Residue replacements in a minibinder against a bacterial lysozyme

The target is a bacterial lysozyme: MKTNKAGIDLIKRWEGCVLTCYLCPANIPTIGVGTTKGLTRSDVGKKTITMAEAERLLKEDLARFEADVTRLVKVPVNENQFSAMVSLAYNIGTGAFSSSTLLRLVNAKDYAGAAKQFDRWNKGGGKVLKGLVNRRNDEEALFRKPVAKAKA

The starting binder is: MEEEIKKEVEAIFDEIIELLGDEKKKEIFQEKLKQLEKMPSLKDLKIIVRKLLKFYEEALKEKGLKPLKNVDYSKYQ

Structure prediction before any mutation:
């Protein structure tokens, strides 16, 4: 299963996108939403990309998280639920996602209970951050959003 | 770069060095400050600082250390 357009747009919005190459906190050359592949130190401050290329690279970078969520979720989920979980795992890490009450409730088919778990990750520096509250609310709303019926 | 944000980033870097006890990071952080001064927009600067704060909060937590106290996290959301 792949992250849908709503999920891609959500990740772009909340992660932010820097179109000029910079050094991430780990001193790795980085561009776009968070792409490090194929960059060198000489690119820093010099290489630029378009927003369209940043989105393409994000879709490639998401493949690992999509594989992790697919492996960890043992029950049927729709594309909106999948995309919300990929967005969460992308932000908090696969490790935290894999040990979460959210995942346990999904795997128990308690989707309503799982939806309430997104707000568990709303702190930075020991304090609730409005930006994280808003991000988690967007992810929860996507998780709860019905999928349109399939058409013939 | 906005002068207020530059001073806050310098204080963040000083606190990280103090808490992790890694004086080698001074040169790396001066390089990062120079890079941040070259970024063309305040929006990009805030995104980069937000990711920096997340990274070091995770590093401090992993070592059982206190969160950074000389930063307003909400400023970079």
């Amino acid at each position: 299963m792949k992250t849908n357009k709503a999920g891609i747009d959500l990740i772009k919005r909340w992660e932010g996108c820097v179109l000029t190459c910079y050094l991430c906190p780990a001193n790795i050359p980085t561009i776009g939403v968070g792409t490090t592949k194929g960059l060198t130190r000489s690119d820093v401050g010099k290489k630029t990309i378009t927003m369209a290329e940043a989105e393409r690279l994000l879709k490639e970078d998401l493949a690992r998280f999509e594989a992790d969520v697919t492996r960890l979720v043992k029950v049927p989920v729709n594309e909106n639920q999948f995309s919300a979980m990929v967005s969460l795992a992308y932000n908090i890490g696969t490790g935290a996602f894999s040990s979460s009450t959210l995942l346990r409730l999904v795997n128990a088919k308690d989707y309503a209970g799982a939806a309430k778990q997104f707000d568990r990750w709303n702190k930075g520096g020991g304090k609730v951050l409005k930006g994280l509250v808003n991000r988690r609310n967007d992810e929860e709303a996507l998780f709860r959003k019905p999928v349109a019926k399939a058409k013939a | 770069m906005e002068e207020e944000i530059k001073k806050e980033v310098e204080a963040i870097f000083d606190e990280i060095i103090e808490l992790l006890g890694d004086e080698k990071k001074k040169e790396i952080f001066q390089e990062k400050l120079k890079q941040l001064e070259k970024m063309p927009s305040l929006k990009d600067l805030k995104i980069i600082v937000r990711k920096l704060l997340k990274f070091y909060e995770e590093a401090l937590k992993e070592k059982g250390l206190k969160p950074l106290k000389n930063v307003d996290y909400s400023k970079y959301q």

All structures and binding changes described here are computed, and none has been confirmed by measurement.

1. The binder takes four replacements: aspartate 44 to tryptophan and phenylalanine 55 to tryptophan in helix 3, and tyrosine 73 to lysine and serine 74 to methionine in the terminal loop. Asp44 lies against target Val18, Phe55 against target Pro25 and Ala26, and Tyr73 against target Gly124, Gly125 and Leu129, the last also grazed by Ser74. What you get is a large predicted decline in binding. The binder cannot be placed reliably, and no single replacement can be blamed.

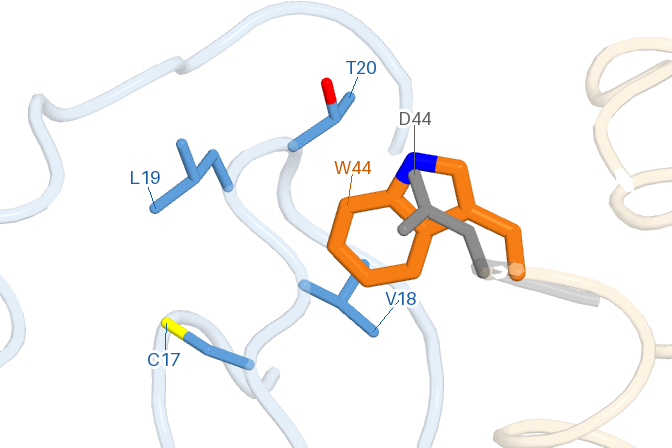
Aspartate 44 to tryptophan, overlaid on the incumbent's pose near target Val18 and Thr20, with the old side chain gray, the new one orange and target residues blue. Throughout, dashed lines are the polar contacts of just the one model drawn; the text follows the consensus of the predictions, so the two can differ.

2. Tyrosine 56 to methionine changes a helix 3 residue that just brushes target Pro25. It is likely a setback. Met56 makes no lasting target contact, and so small a loss hardly explains the result; perhaps the ring supports the binder's fold.

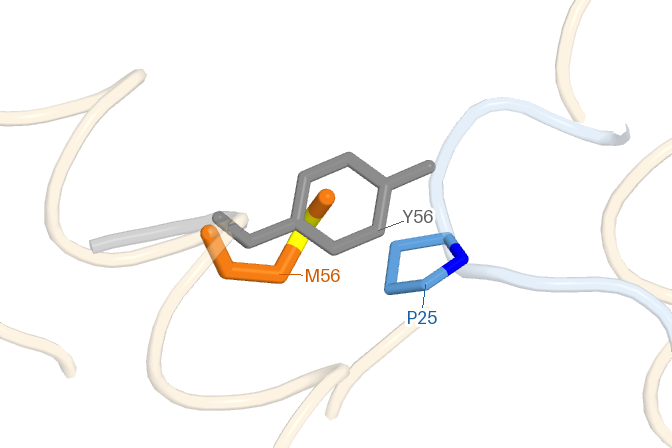
Tyrosine 56 to methionine beside target Pro25.

3. This design pairs aspartate 44 to alanine, against target Val18, with tyrosine 56 to phenylalanine, at the edge of target Pro25. It is predicted to underperform the incumbent. Ala44 keeps its contact, while Phe56 has no stable one. Binder Met39 gains target Tyr22, and binder Glu57 leaves target Gly124. Losing Tyr56 may again matter, though it is not isolated here.

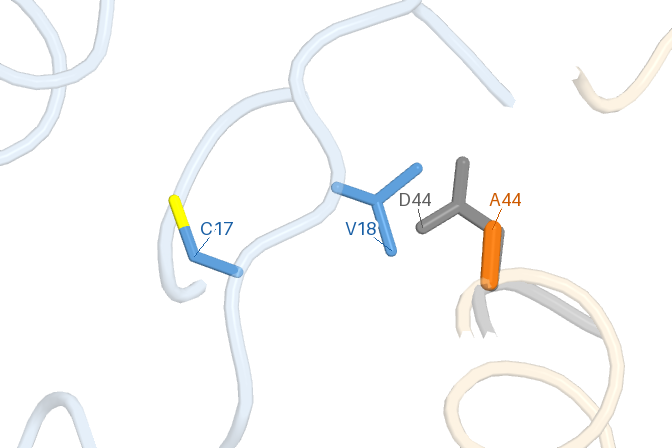
Aspartate 44 to alanine beside target Cys17 and Val18.

4. Lysine 51 to leucine and leucine 52 to phenylalanine in helix 3 accompany the loop replacements proline 67 to leucine and tyrosine 73 to leucine. Lys51 hydrogen-bonds to the backbone of target Val33, Leu52 skims target Pro25, and Pro67 and Tyr73 both touch target Gly125. The expected effect on affinity is strongly detrimental. No dependable complex emerges. Leucine cannot supply the lysine's hydrogen bond, one of several possible causes.

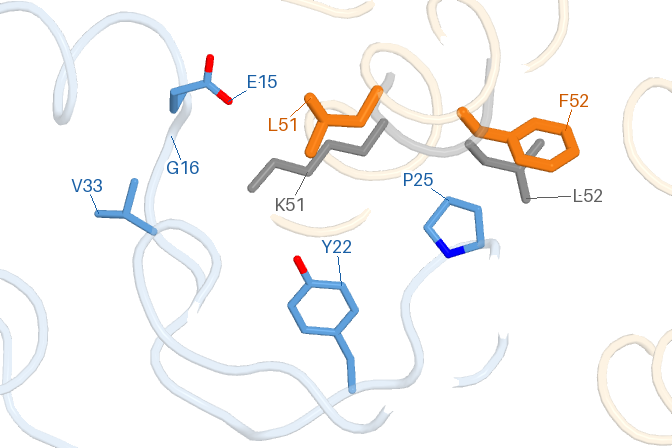
Lysine 51 to leucine and leucine 52 to phenylalanine, overlaid on the incumbent's pose near target Pro25 and Val33.

5. Arginine 50 to asparagine comes with tyrosine 73 to leucine. From helix 3, Arg50 hydrogen-bonds to the target backbone at Trp14 and Glu15, while Tyr73 covers the target's glycine-rich loop. Introduced together, they severely impair predicted binding. The placement becomes uncertain, possibly because asparagine is too short to reach that backbone.

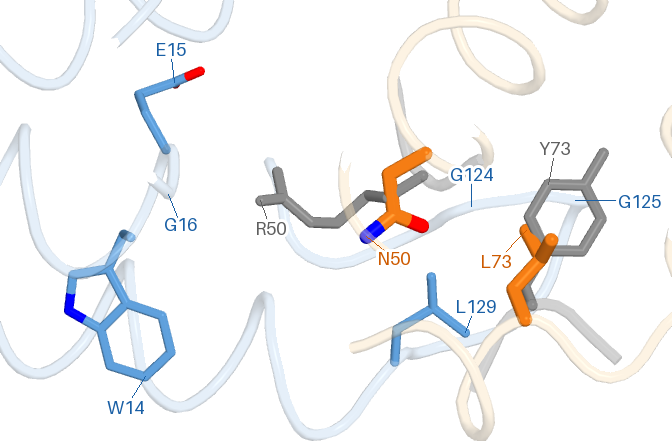
Tyrosine 73 to leucine and arginine 50 to asparagine, overlaid on the incumbent's pose near target Trp14, Glu15 and Leu129.

6. Glutamate 57 to aspartate shortens a helix 3 residue that touches target Gly124 and hydrogen-bonds to the backbone of target Gly125. Introduce it and you get a predicted improvement, making this the incumbent. Asp57 keeps the hydrogen bond without the Gly124 contact, and binder Gln35 loses its bond to target Leu23. The contacts show no obvious gain, but a shorter side chain may cost less to immobilize.

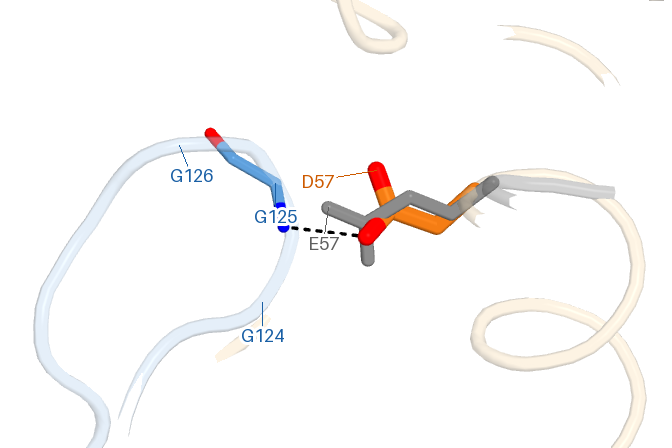
Glutamate 57 to aspartate beside target Gly124, Gly125 and Gly126.

7. Isoleucine 47 to valine and isoleucine 48 to valine trim helix 3, where the first meets target Gly16 and Val18 and the second target Tyr22. The pair is likely a wash and is not carried forward. Both valines keep those contacts, suggesting that a smaller branched side chain suffices.

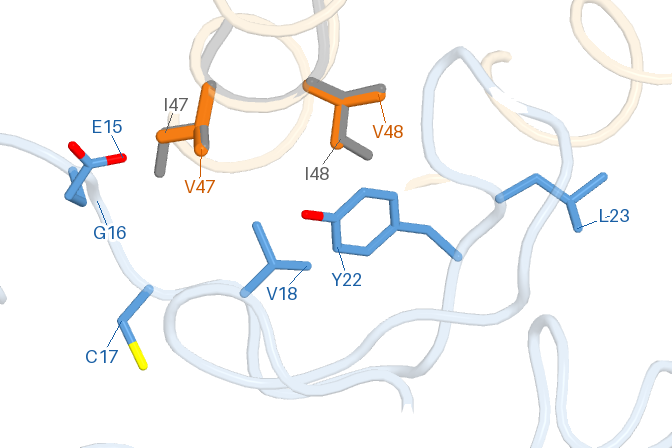
Isoleucines 47 and 48 to valine beside target Gly16, Val18 and Tyr22.

8. Arginine 50 to glutamate and lysine 54 to glutamate reverse two helix 3 charges. Arg50 bonds to the target backbone at Trp14 and Glu15, and Lys54 does so at Asn91. The design is predicted to fall far behind the incumbent. It finds no convincing placement, plausibly because carboxylates cannot donate hydrogen bonds to backbone carbonyls.

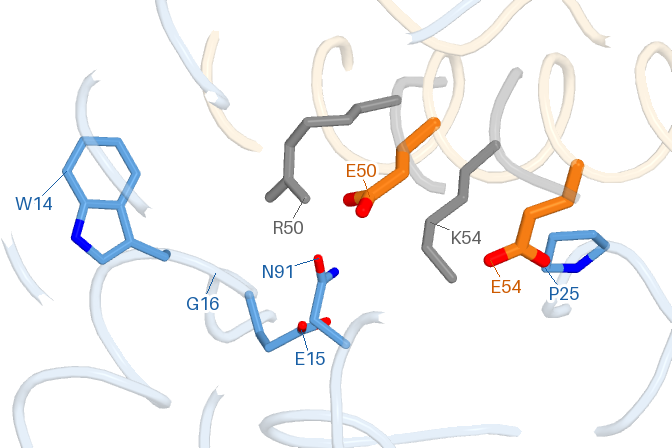
Arginine 50 and lysine 54 to glutamate, overlaid on the incumbent's pose near target Trp14, Glu15 and Asn91.

9. Phenylalanine 55 to tyrosine adds a hydroxyl to the ring resting on target Pro25 and Ala26. Essentially no effect on affinity is expected, and the incumbent stays. Tyr55 covers the same residues, so the ring probably does the work.

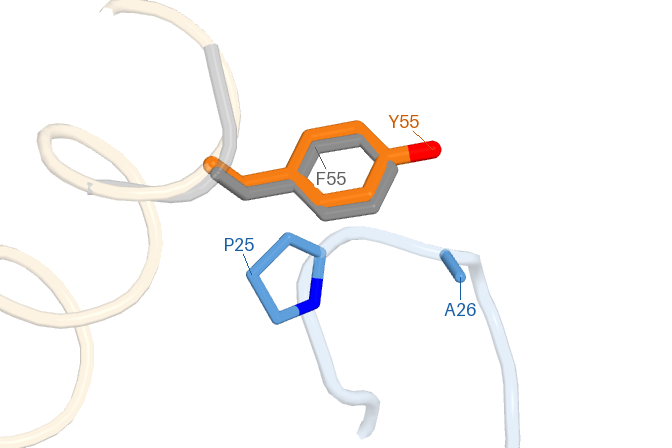
Phenylalanine 55 to tyrosine beside target Pro25 and Ala26.

10. Isoleucine 47 to alanine and lysine 51 to isoleucine come with leucine 19 to phenylalanine (helix 1) and lysine 63 to leucine (helix 3). Ile47 touches target Gly16 and Val18, Lys51 bonds to target Val33, and the others have no regular target partner. In this binder, the set greatly impairs modelled binding. The complex is too uncertain to read, though lost packing at 47 and lost hydrogen bonding at 51 are reasonable suspects.

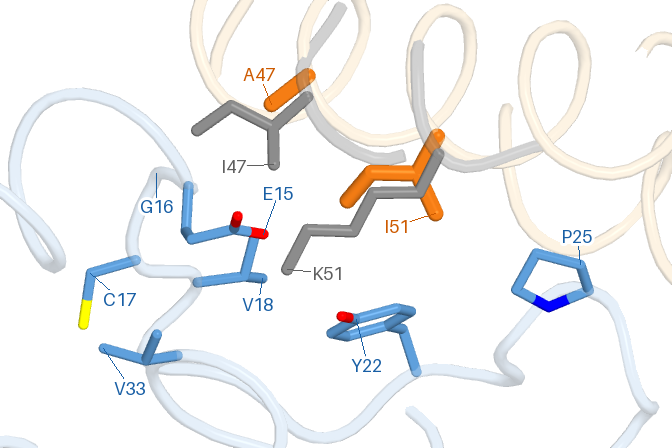
Lysine 51 to isoleucine and isoleucine 47 to alanine, overlaid on the incumbent's pose near target Gly16, Val18 and Val33.

11. This design combines leucine 19 to lysine, lysine 32 to glutamine, phenylalanine 55 to tyrosine and lysine 69 to serine. Lys32, in helix 2, bonds to the backbone of target Cys24 and touches target Pro25 and Asn27. Phe55 rests on target Pro25 and Ala26, while Leu19 and loop residue Lys69 lack stable target contacts. You get better predicted binding, and all four enter the incumbent. Gln32 hydrogen-bonds to both Cys24 and Asn27, and binder Glu31, Gln35 and Lys51 gain bonds to target Asn27, Leu23 and Tyr22, respectively. An amide, able to donate and accept, may suit this polar patch, but its share is not isolated.

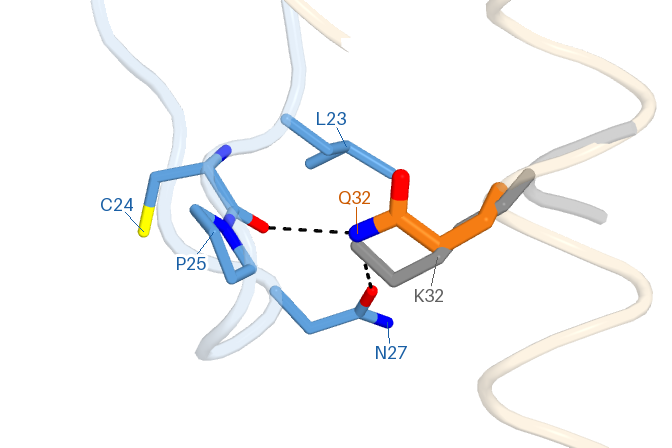
Lysine 32 to glutamine beside target Cys24, Pro25 and Asn27.

12. The replacements are proline 40 to alanine, arginine 50 to alanine, aspartate 57 to glutamate and tyrosine 73 to methionine. Loop residue Pro40 grazes target Thr20, Arg50 bonds to target Trp14 and Glu15, and Asp57 and Tyr73 engage the target's glycine-rich loop. This is likely a major setback. No trustworthy placement results. As in design 5, Arg50 and Tyr73 go together, so their roles cannot be separated.

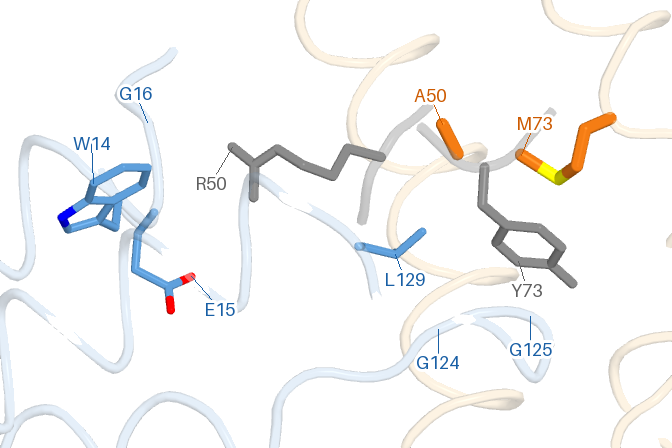
Tyrosine 73 to methionine and arginine 50 to alanine, overlaid on the incumbent's pose near target Trp14, Glu15 and Leu129.

13. Isoleucine 48 to methionine, against target Tyr22, joins aspartate 57 to glutamine and tyrosine 73 to asparagine, both at target Gly125, and glutamine 77 to tryptophan, where the binder's tail meets target Leu129 and Gly131. The design is predicted to underperform the incumbent badly. Met48 keeps its partner and Trp77 adds target Leu132, but Gln57 disengages and Asn73 retains only Leu129. Binder Lys51 trades target Tyr22 for Pro25. Releasing the glycines may outweigh the added hydrophobic contact.

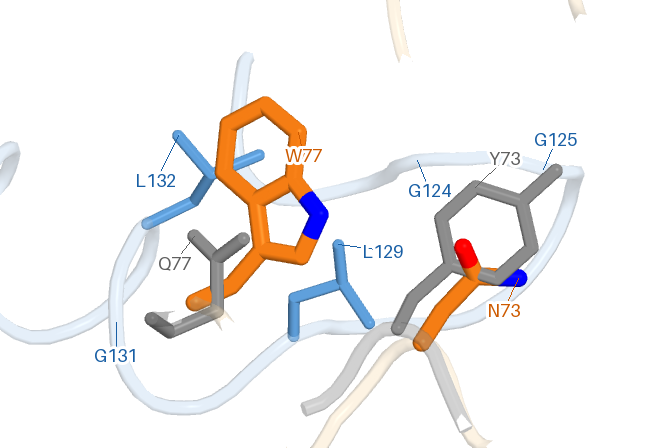
Glutamine 77 to tryptophan and tyrosine 73 to asparagine beside target Gly125, Leu129 and Leu132.

14. Leucine 52 to phenylalanine enlarges a helix 3 residue now resting on target Pro25. No appreciable effect on affinity is expected, so Leu52 stays. Phe52 keeps that contact, binder Glu31 gains target Leu23, and binder Lys51 loses its bond to target Tyr22. This suggests that design 4 suffers mainly from its other replacements.

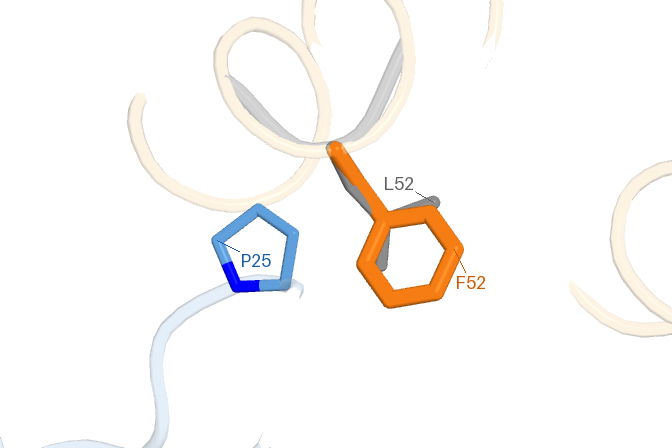
Leucine 52 to phenylalanine beside target Pro25.

15. Methionine 39 to tyrosine and proline 67 to serine alter loop residues touching target Tyr22 and Gly125, respectively. When introduced, they sharply impair predicted binding. Both contacts persist and Tyr39 adds target Thr20, so the contacts do not explain it. Lost proline rigidity or crowding by the ring might.

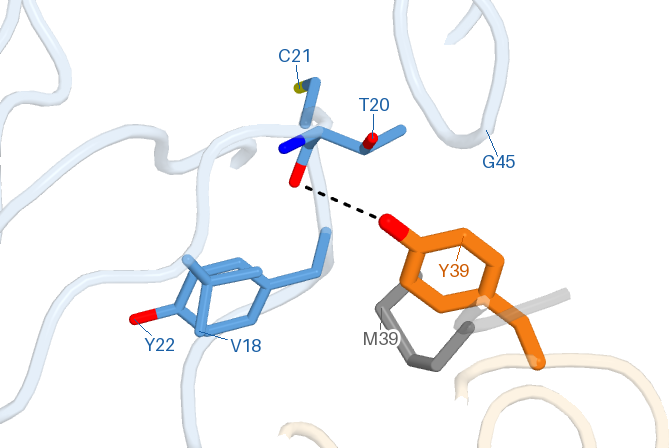
Methionine 39 to tyrosine beside target Thr20 and Tyr22.

16. Aspartate 44 to glutamate and arginine 50 to lysine come with serine 74 to proline and glutamine 77 to methionine. Asp44 meets target Val18, Arg50 bonds to target Trp14 and Glu15, and Ser74 and Gln77 lie by target Leu129. What you get is a steep predicted decline. The binding geometry is unresolved. Lysine may not reproduce arginine's spread of hydrogen bonds, or proline may distort the tail.

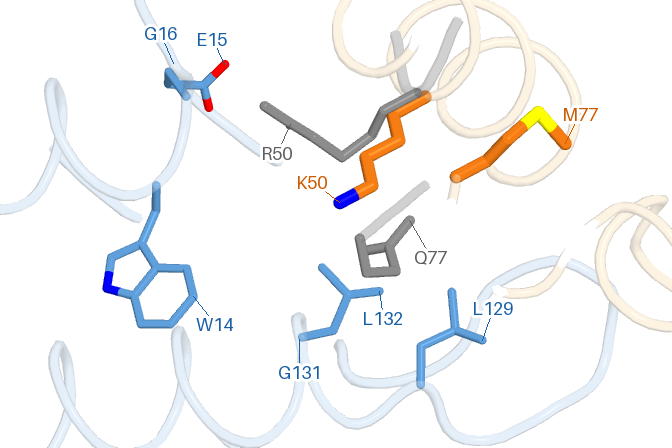
Glutamine 77 to methionine and arginine 50 to lysine, overlaid on the incumbent's pose near target Trp14, Glu15 and Leu129.

17. Lysine 25 to tyrosine and glutamine 35 to methionine both sit in helix 2. Lys25 has no persistent target contact, while Gln35 touches target Leu23 and bonds to its backbone. The expected effect on affinity is beneficial, and both are kept. Met35 nestles against target Tyr22, Leu23 and Val44, while Tyr25 stays unengaged. Filling this hydrophobic patch probably outweighs the lost bond, though neither replacement is tested alone.

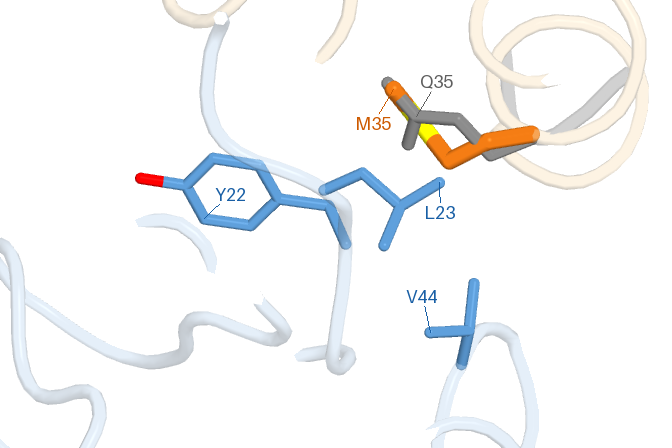
Glutamine 35 to methionine beside target Tyr22, Leu23 and Val44.

Design 17 is the overall best and is predicted to bind far better than the start. It carries Lys19, Tyr25, Gln32, Met35, Tyr55, Asp57 and Ser69: MEEEIKKEVEAIFDEIIEKLGDEKYKEIFQEQLKMLEKMPSLKDLKIIVRKLLKYYDEALKEKGLKPLSNVDYSKYQ

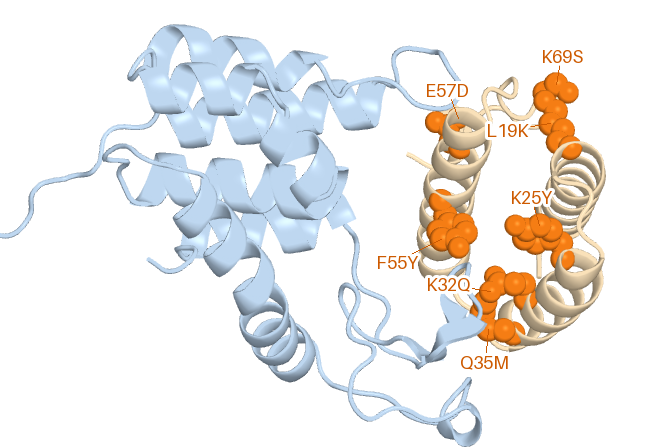
The final complex, with the target pale blue, the binder pale orange and side chains that differ from the start as orange spheres.

For this target, the predictions favor long, positively charged hydrogen-bond donors at binder positions 50, 51 and 54, reaching the target backbone at Glu15, Val33 and Asn91. On helix 2 they favor an amide at 32 for target Cys24 and Asn27 and a flexible hydrophobic residue at 35, alongside Glu31's salt bridge to target Arg41. The target's glycine-rich loop appears best served by a short acid at binder 57, with Pro67 and Tyr73 retained.

Modest swaps look tolerable at binder positions 47, 48, 52 and 55, provided the first three stay hydrophobic and the last aromatic. The predictions argue against replacing binder Tyr56 and, on evidence from combined replacements only, against removing the helix 3 donors or disturbing Met39, Pro67 and Tyr73.